Engineer: The target is a PDZ domain-containing protein from a mollusc. Which part of its surface does the binder cover?

Analyst: A patch with three characters. Strands offer arginine, lysine and an exposed phenylalanine, a helix offers histidine, glutamine and greasy side chains, and nearby loops add proline, glycine and more positive charge. The binder is a 76-residue minibinder that meets the patch mainly with its first and third helices.

Engineer: These are the two sequences, target first.
Target: MTSVLTLEAKLERTEKSTPWGFRMQGGKDFNSPLTIQKVNPGSLAAKCGLQVGDIILKIGSTATDSLRHTEAQSNILQSGNHLDLLLQSPALTSRADLTLASNYY
Starting binder: QHMNEPLTPEEDKIVDEMDQITLNLDGFSAAELKRMRRRYRRLMKEYGAKGTARYYYRLFLDAVTKSIAEKEAAAQ

Analyst: One caution: every structure and every verdict on binding here is inferred by computation, and nothing was measured. The starting binder is the first reference.

Engineer: The first variant has Q to Y at position 1, N to D at position 4 and D to N at position 19. In the reference, loop residue Q1 has no lasting contact, and the N4 side chain hydrogen-bonds to the backbone of the target's F30. D19, on helix 1, packs against target R23 and hydrogen-bonds to target Q73. What happens?

Analyst: Predicted binding is reduced, so the reference stays. Y1 and D4 find no steady partner. N19 still packs on target R23 and now hydrogen-bonds to the backbone of F22. Losing N4's hydrogen bond may contribute, but the replacements came together.

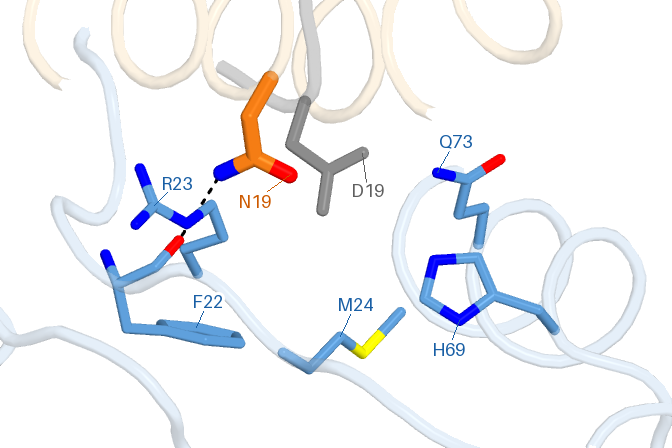
Close-up of D to N at position 19, with the old side chain gray, the new one orange and target residues blue, including F22, R23 and Q73. Here and below, any dashes link polar atoms that lie close in one sampled model; a bond that most other predictions lack is treated as absent in the text.

Engineer: Next, E to V at position 11 and N to S at position 24, both on helix 1. E11 touches nothing steadily. N24 hydrogen-bonds to target R13 and packs on target P19.

Analyst: This variant is predicted to boost binding, and both replacements enter the reference. S24 keeps the hydrogen bond to R13 and packs on target S17 instead of P19. A small polar side chain plausibly suits this polar corner, though V11, which makes no contact, can't be ruled out as a contributor.

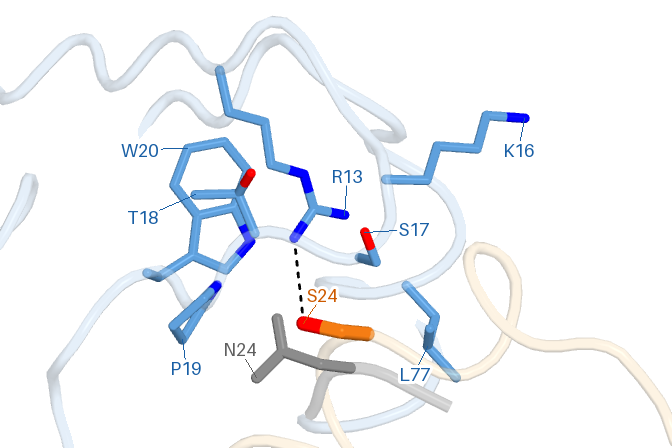
Close-up of N to S at position 24, near target R13, S17 and P19.

Engineer: Now Q to N at position 20, Y to R at position 55 and L to K at position 59. On helix 1, Q20 packs on target P19 and G21, and its side chain hydrogen-bonds to the backbones of G21 and F22. On helix 3, Y55 packs on target F30, while L59 lightly touches H69, T70 and Q73.

Analyst: Predicted binding is greatly reduced, and the reference is kept. The model settles on no reliable placement, so there are no new contacts to interpret. One suspicion is that charge at 55 and 59 replaces an aromatic and a greasy side chain.

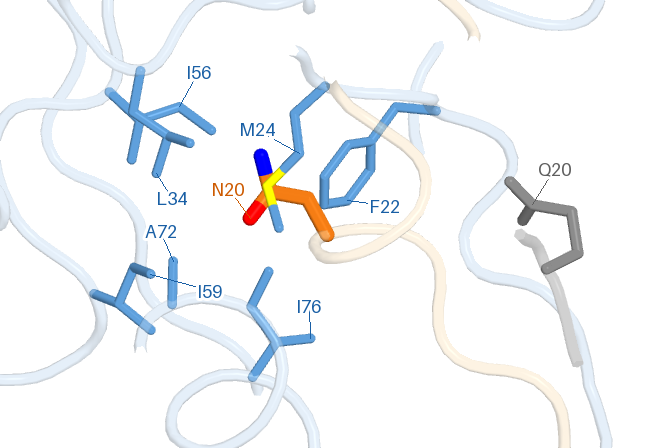
Close-up of Q to N at position 20, laid onto the earlier design's pose, with target F22, M24 and I76 among the residues drawn.

Engineer: What about L to F at position 23, S to Y at position 24 and F to L at position 28? L23 packs on target Q73 and I76, S24 has the contacts you described, and F28, in the loop after helix 1, packs on target S17.

Analyst: A sharp drop in predicted binding, so nothing carries over. Again the binder can't be placed with confidence. Tyrosine is far larger than serine, and crowding at 24 is a possible cause, not an isolated one.

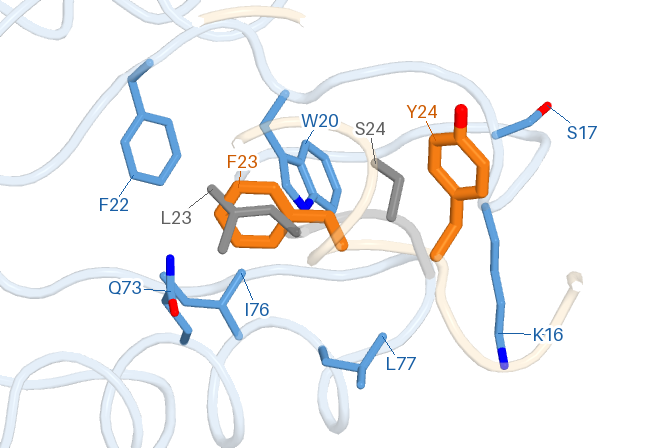
Close-up of L to F at position 23 and S to Y at position 24, near target S17, Q73, I76 and L77.

Engineer: Then V to E at position 15, with Q to W at position 20. Both sit on helix 1, where V15 packs on target R23 and Q20 holds the P19–F22 stretch.

Analyst: This one is predicted to diminish binding severely, and the reference stands. No dependable pose emerges. Tryptophan is much bulkier than glutamine and lacks its amide, which may cost the contacts at 20. E15 could in principle attract R23, so its share is unclear.

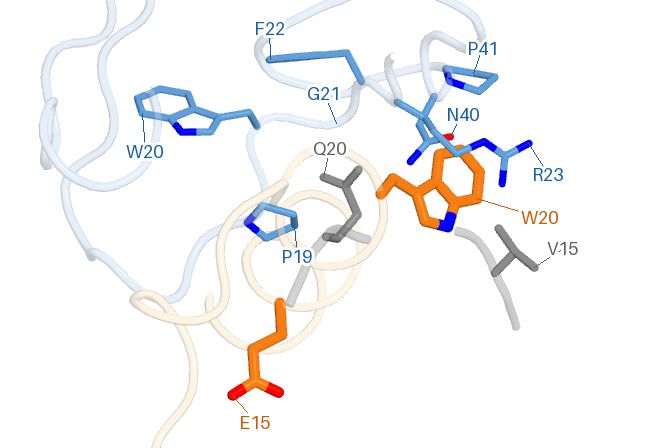
Close-up of V to E at position 15 and Q to W at position 20, laid onto the earlier design's pose, with target P19, G21, F22 and R23 drawn.

Engineer: Try Q to E at position 20, S to W at position 24 and L to N at position 59. The old residues touch what they did before.

Analyst: Predicted binding is again greatly reduced, with no trustworthy placement, and the reference doesn't change. Bulk in place of small S24 is a likely problem, but all three positions face the target and the blame can't be divided.

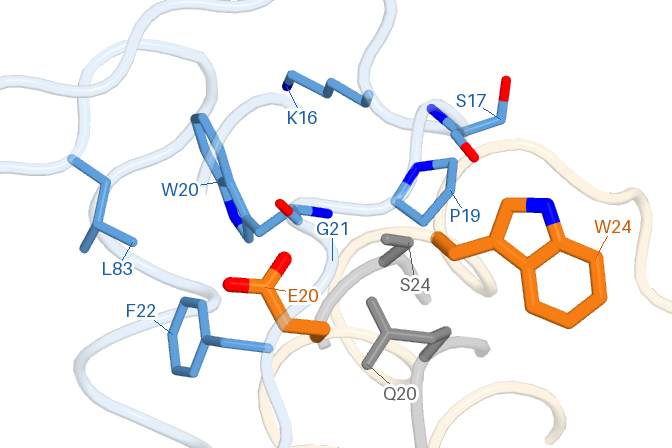
Close-up of Q to E at position 20 and S to W at position 24, laid onto the earlier design's pose, near target S17, P19, G21 and F22.

Engineer: The next variant combines L to Y at position 23, S to L at position 24 and D to A at position 26. D26, near the end of helix 1, only grazes target K16 and L77.

Analyst: Predicted binding is much reduced, so the reference remains. Here a pose can be read, and it has shifted. Y23 still packs on Q73 and I76, but L24 and A26 make no steady contact, and Q20 loses its packing on P19 and its hydrogen bond to the G21 backbone. Leucine can't replace serine's hydrogen bond to R13, which may be part of the cause.

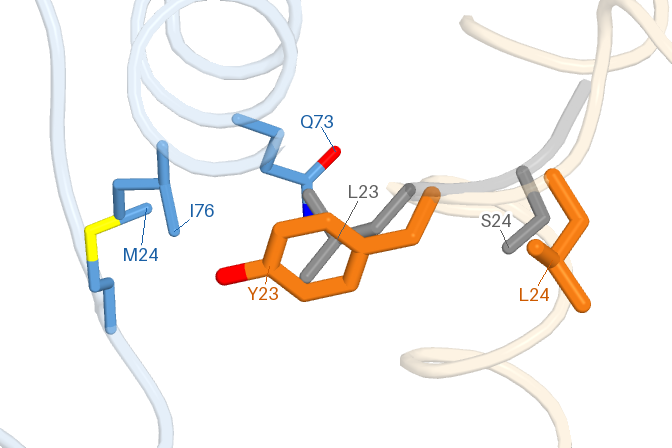
Close-up of L to Y at position 23 and S to L at position 24, with the old binder laid onto the new pose and target M24, Q73 and I76 drawn.

Engineer: D to N at position 19 returns, this time with D to R at position 26. In the current reference D19 packs on target R23.

Analyst: Binding is predicted to fall steeply, and neither replacement is kept. The pose is too uncertain to show new contacts. R26 would put positive charge near target K16, so repulsion is a reasonable guess.

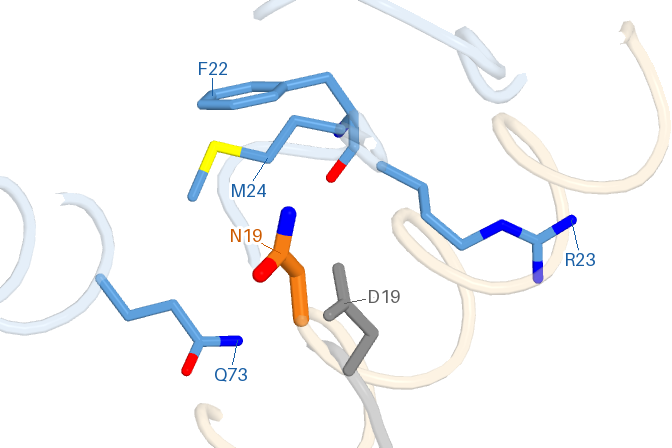
Close-up of D to N at position 19, laid onto the earlier design's pose, with target F22, R23, M24 and Q73 drawn.

Engineer: And M to E at position 3 with L to H at position 59? Loop residue M3 has no lasting contact in this reference, and L59 still touches its three neighbours lightly.

Analyst: Predicted binding is reduced, though not drastically, and the reference holds. E3 contacts nothing steadily, H59 packs on target T70, and D16 gains a salt bridge with target R23. These contacts don't explain the decline.

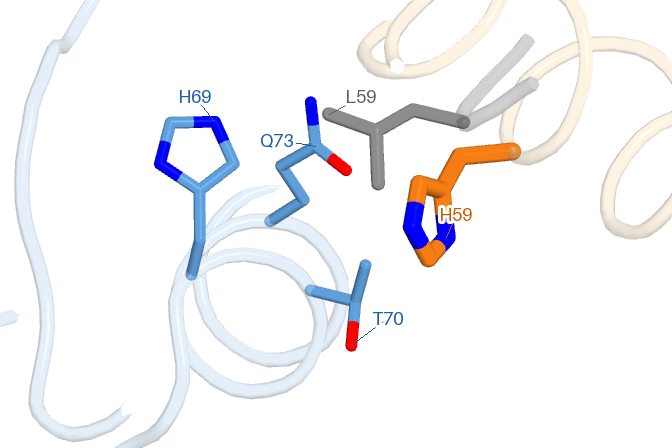
Close-up of L to H at position 59, near target H69, T70 and Q73.

Engineer: Next come T to Y at position 22, F to T at position 28 and Y to I at position 55. T22, on helix 1, brushes target Q73 and L77. F28 packs on S17, and Y55 on F30.

Analyst: The variant is predicted to bind far less well, and the reference is unchanged. No firm pose results. Two aromatic contacts are removed at once, a plausible loss, but Y22 may matter too.

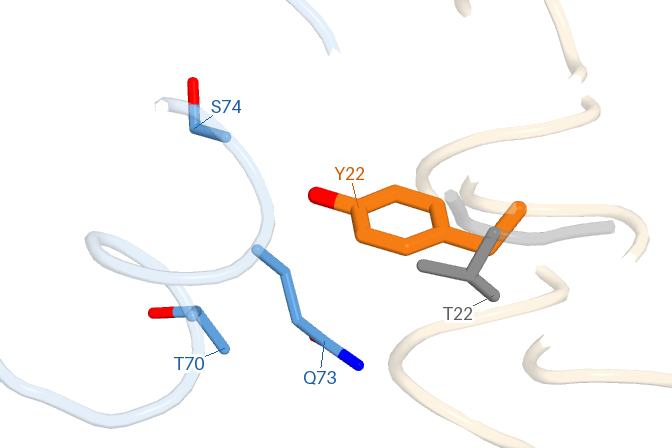
Close-up of T to Y at position 22, near target T70, Q73 and S74.

Engineer: Now L to Q at position 25, M to A at position 44 and Y to W at position 56. L25, on helix 1, packs on target L77, and M44, on helix 2, contacts nothing. On helix 3, Y56 packs on target R23, and its side chain hydrogen-bonds to Q37 and to the M24 backbone.

Analyst: Predicted binding is improved, and all three join the reference. Q25 still packs on L77. W56 keeps R23 but gives up both hydrogen bonds, while M3 now packs on target Q25 and H69, and D16 forms a salt bridge with R23. Tryptophan's broad aromatic face may suit the positively charged arginine, though the gain can't be pinned on it.

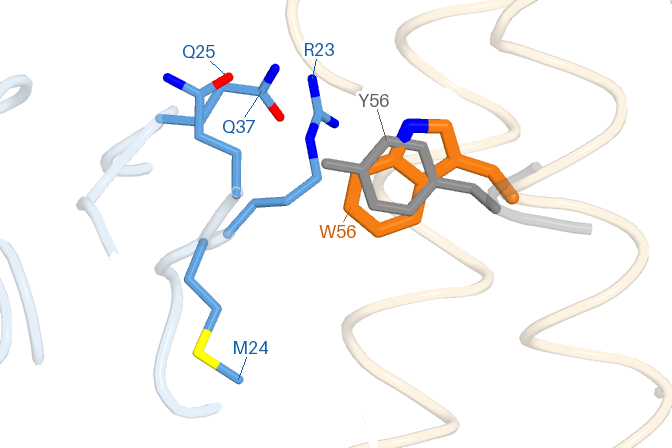
Close-up of Y to W at position 56, near target R23, M24, Q25 and Q37.

Engineer: Does N to Q at position 4 help, alongside W to M at position 56 and L to F at position 59? N4 now lightly touches target Q25 and Q37, W56 packs on R23, and L59 is as before.

Analyst: Predicted binding is essentially unchanged, so the reference isn't replaced. F59 packs on target F30, H69 and T70, and M56 stays on R23. Q4 has no steady contact, however, and M3 loses its packing on Q25 and F30 and its backbone hydrogen bond to Q37. Gains and losses may offset.

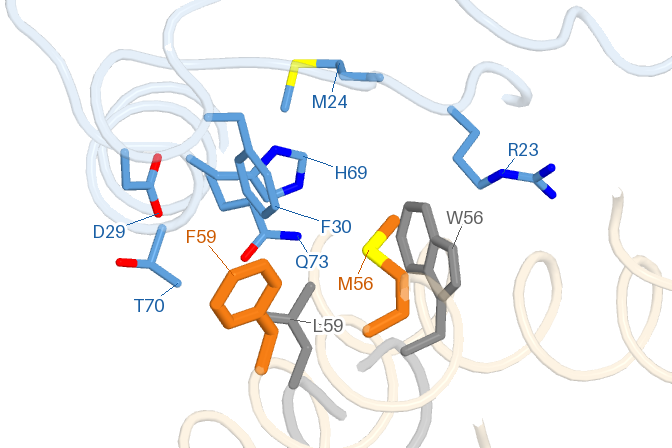
Close-up of W to M at position 56 and L to F at position 59, with target R23, F30, H69 and T70 among the residues drawn.

Engineer: Consider D to E at position 16, Q to R at position 20 and L to K at position 59. D16, on helix 1, has its salt bridge with target R23, packs on K38 and hydrogen-bonds to N40.

Analyst: Predicted binding drops heavily, and the reference stays put. The placement is unreliable. E16 keeps the negative charge, so the added positive charges at 20 and 59 are likelier suspects, without proof.

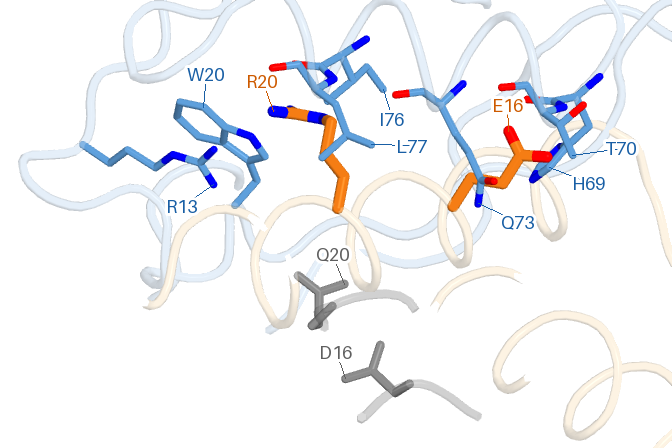
Close-up of D to E at position 16 and Q to R at position 20, laid onto the earlier design's pose, with target R13, W20, H69 and Q73 among the residues drawn.

Engineer: V to P at position 15 and L to A at position 59 are next. V15 packs on R23, and L59 has its light contacts.

Analyst: Predicted binding is strongly reduced, and neither is adopted. With no confident placement, contacts can't be compared. Proline fits poorly within a helix, which probably hurts at 15. Alanine also leaves less greasy surface at 59.

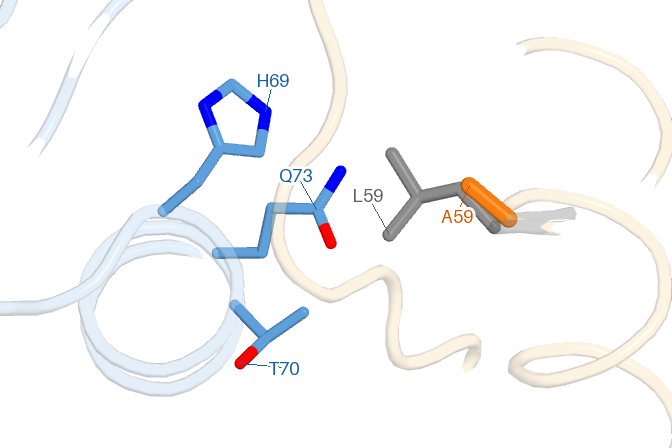
Close-up of L to A at position 59, laid onto the earlier design's pose, near target H69, T70 and Q73.

Engineer: D to N at position 19 appears again, now with N to G at position 4 and T to S at position 8. N4 lightly touches Q25 and Q37, loop residue T8 touches nothing, and D19 packs on R23.

Analyst: This variant is predicted to boost binding, and its three replacements are carried forward. G4's backbone hydrogen-bonds to target Q25. N19 keeps R23 and its side chain hydrogen-bonds to the F22 backbone, while L59 now packs on H69. The new hydrogen bonds may help, but no single replacement earns the credit.

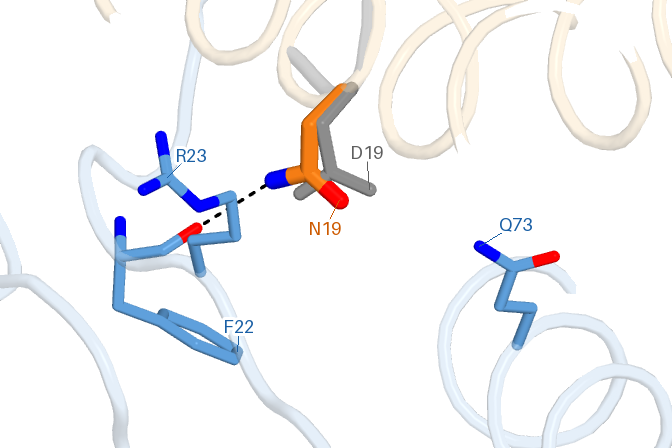
Close-up of D to N at position 19, near target F22, R23 and Q73.

Engineer: Last, D to L at position 12, T to G at position 22 and Y to H at position 55. D12, on helix 1, forms salt bridges with target R23 and K38. T22 brushes Q73 and L77, and Y55 packs on F30.

Analyst: Predicted binding is greatly reduced, so the reference survives. No reliable pose forms. Leucine can't pair with two positive charges, a likely cost, although the other two replacements may add to it.

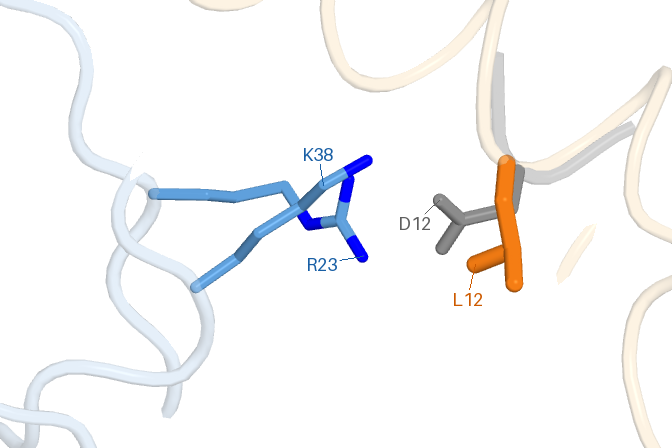
Close-up of D to L at position 12, laid onto the earlier design's pose, near target R23 and K38.

Engineer: So which design finishes as the best?

Analyst: The reference holding E11V, N24S, L25Q, M44A, Y56W, N4G, T8S and D19N. Its predicted binding is greatly improved over the start, with a confidently modelled interface.
Final binder: QHMGEPLSPEVDKIVDEMNQITLSQDGFSAAELKRMRRRYRRLAKEYGAKGTARYWYRLFLDAVTKSIAEKEAAAQ

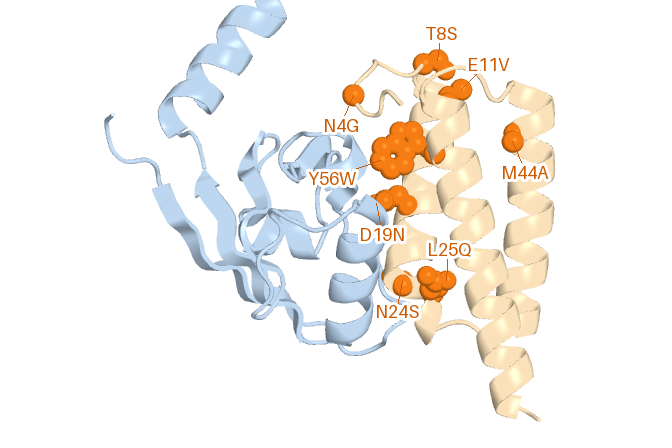
The whole final complex, with the target pale blue, the binder pale orange and the side chains that differ from the start shown as orange spheres.

Engineer: What does this target want from a binder?

Analyst: The predictions favor acids at D12 and D16, facing target R23 and K38. They favor glutamine at 20, where N, W, E and R all coincide with large predicted losses, and a small polar residue at 24, where Y, W and L do too. Each of those variants carried other replacements, so these are strong hints, not proofs.

Greasy or aromatic contacts fill out the rest: L23 on Q73 and I76, F28 on S17, Y55 on F30, and V15 and W56 on R23. At 59, leucine or phenylalanine looks acceptable, while K, N, H and A accompany losses. Position 56 has some latitude, since methionine came with no net change. Asparagine at 19 depends on its company: it appears in two weaker variants and one stronger one.

What to avoid, on this evidence, is bulk at 24, proline at 15, positive charge at 20, 55 or 59, and loss of the acid at 12.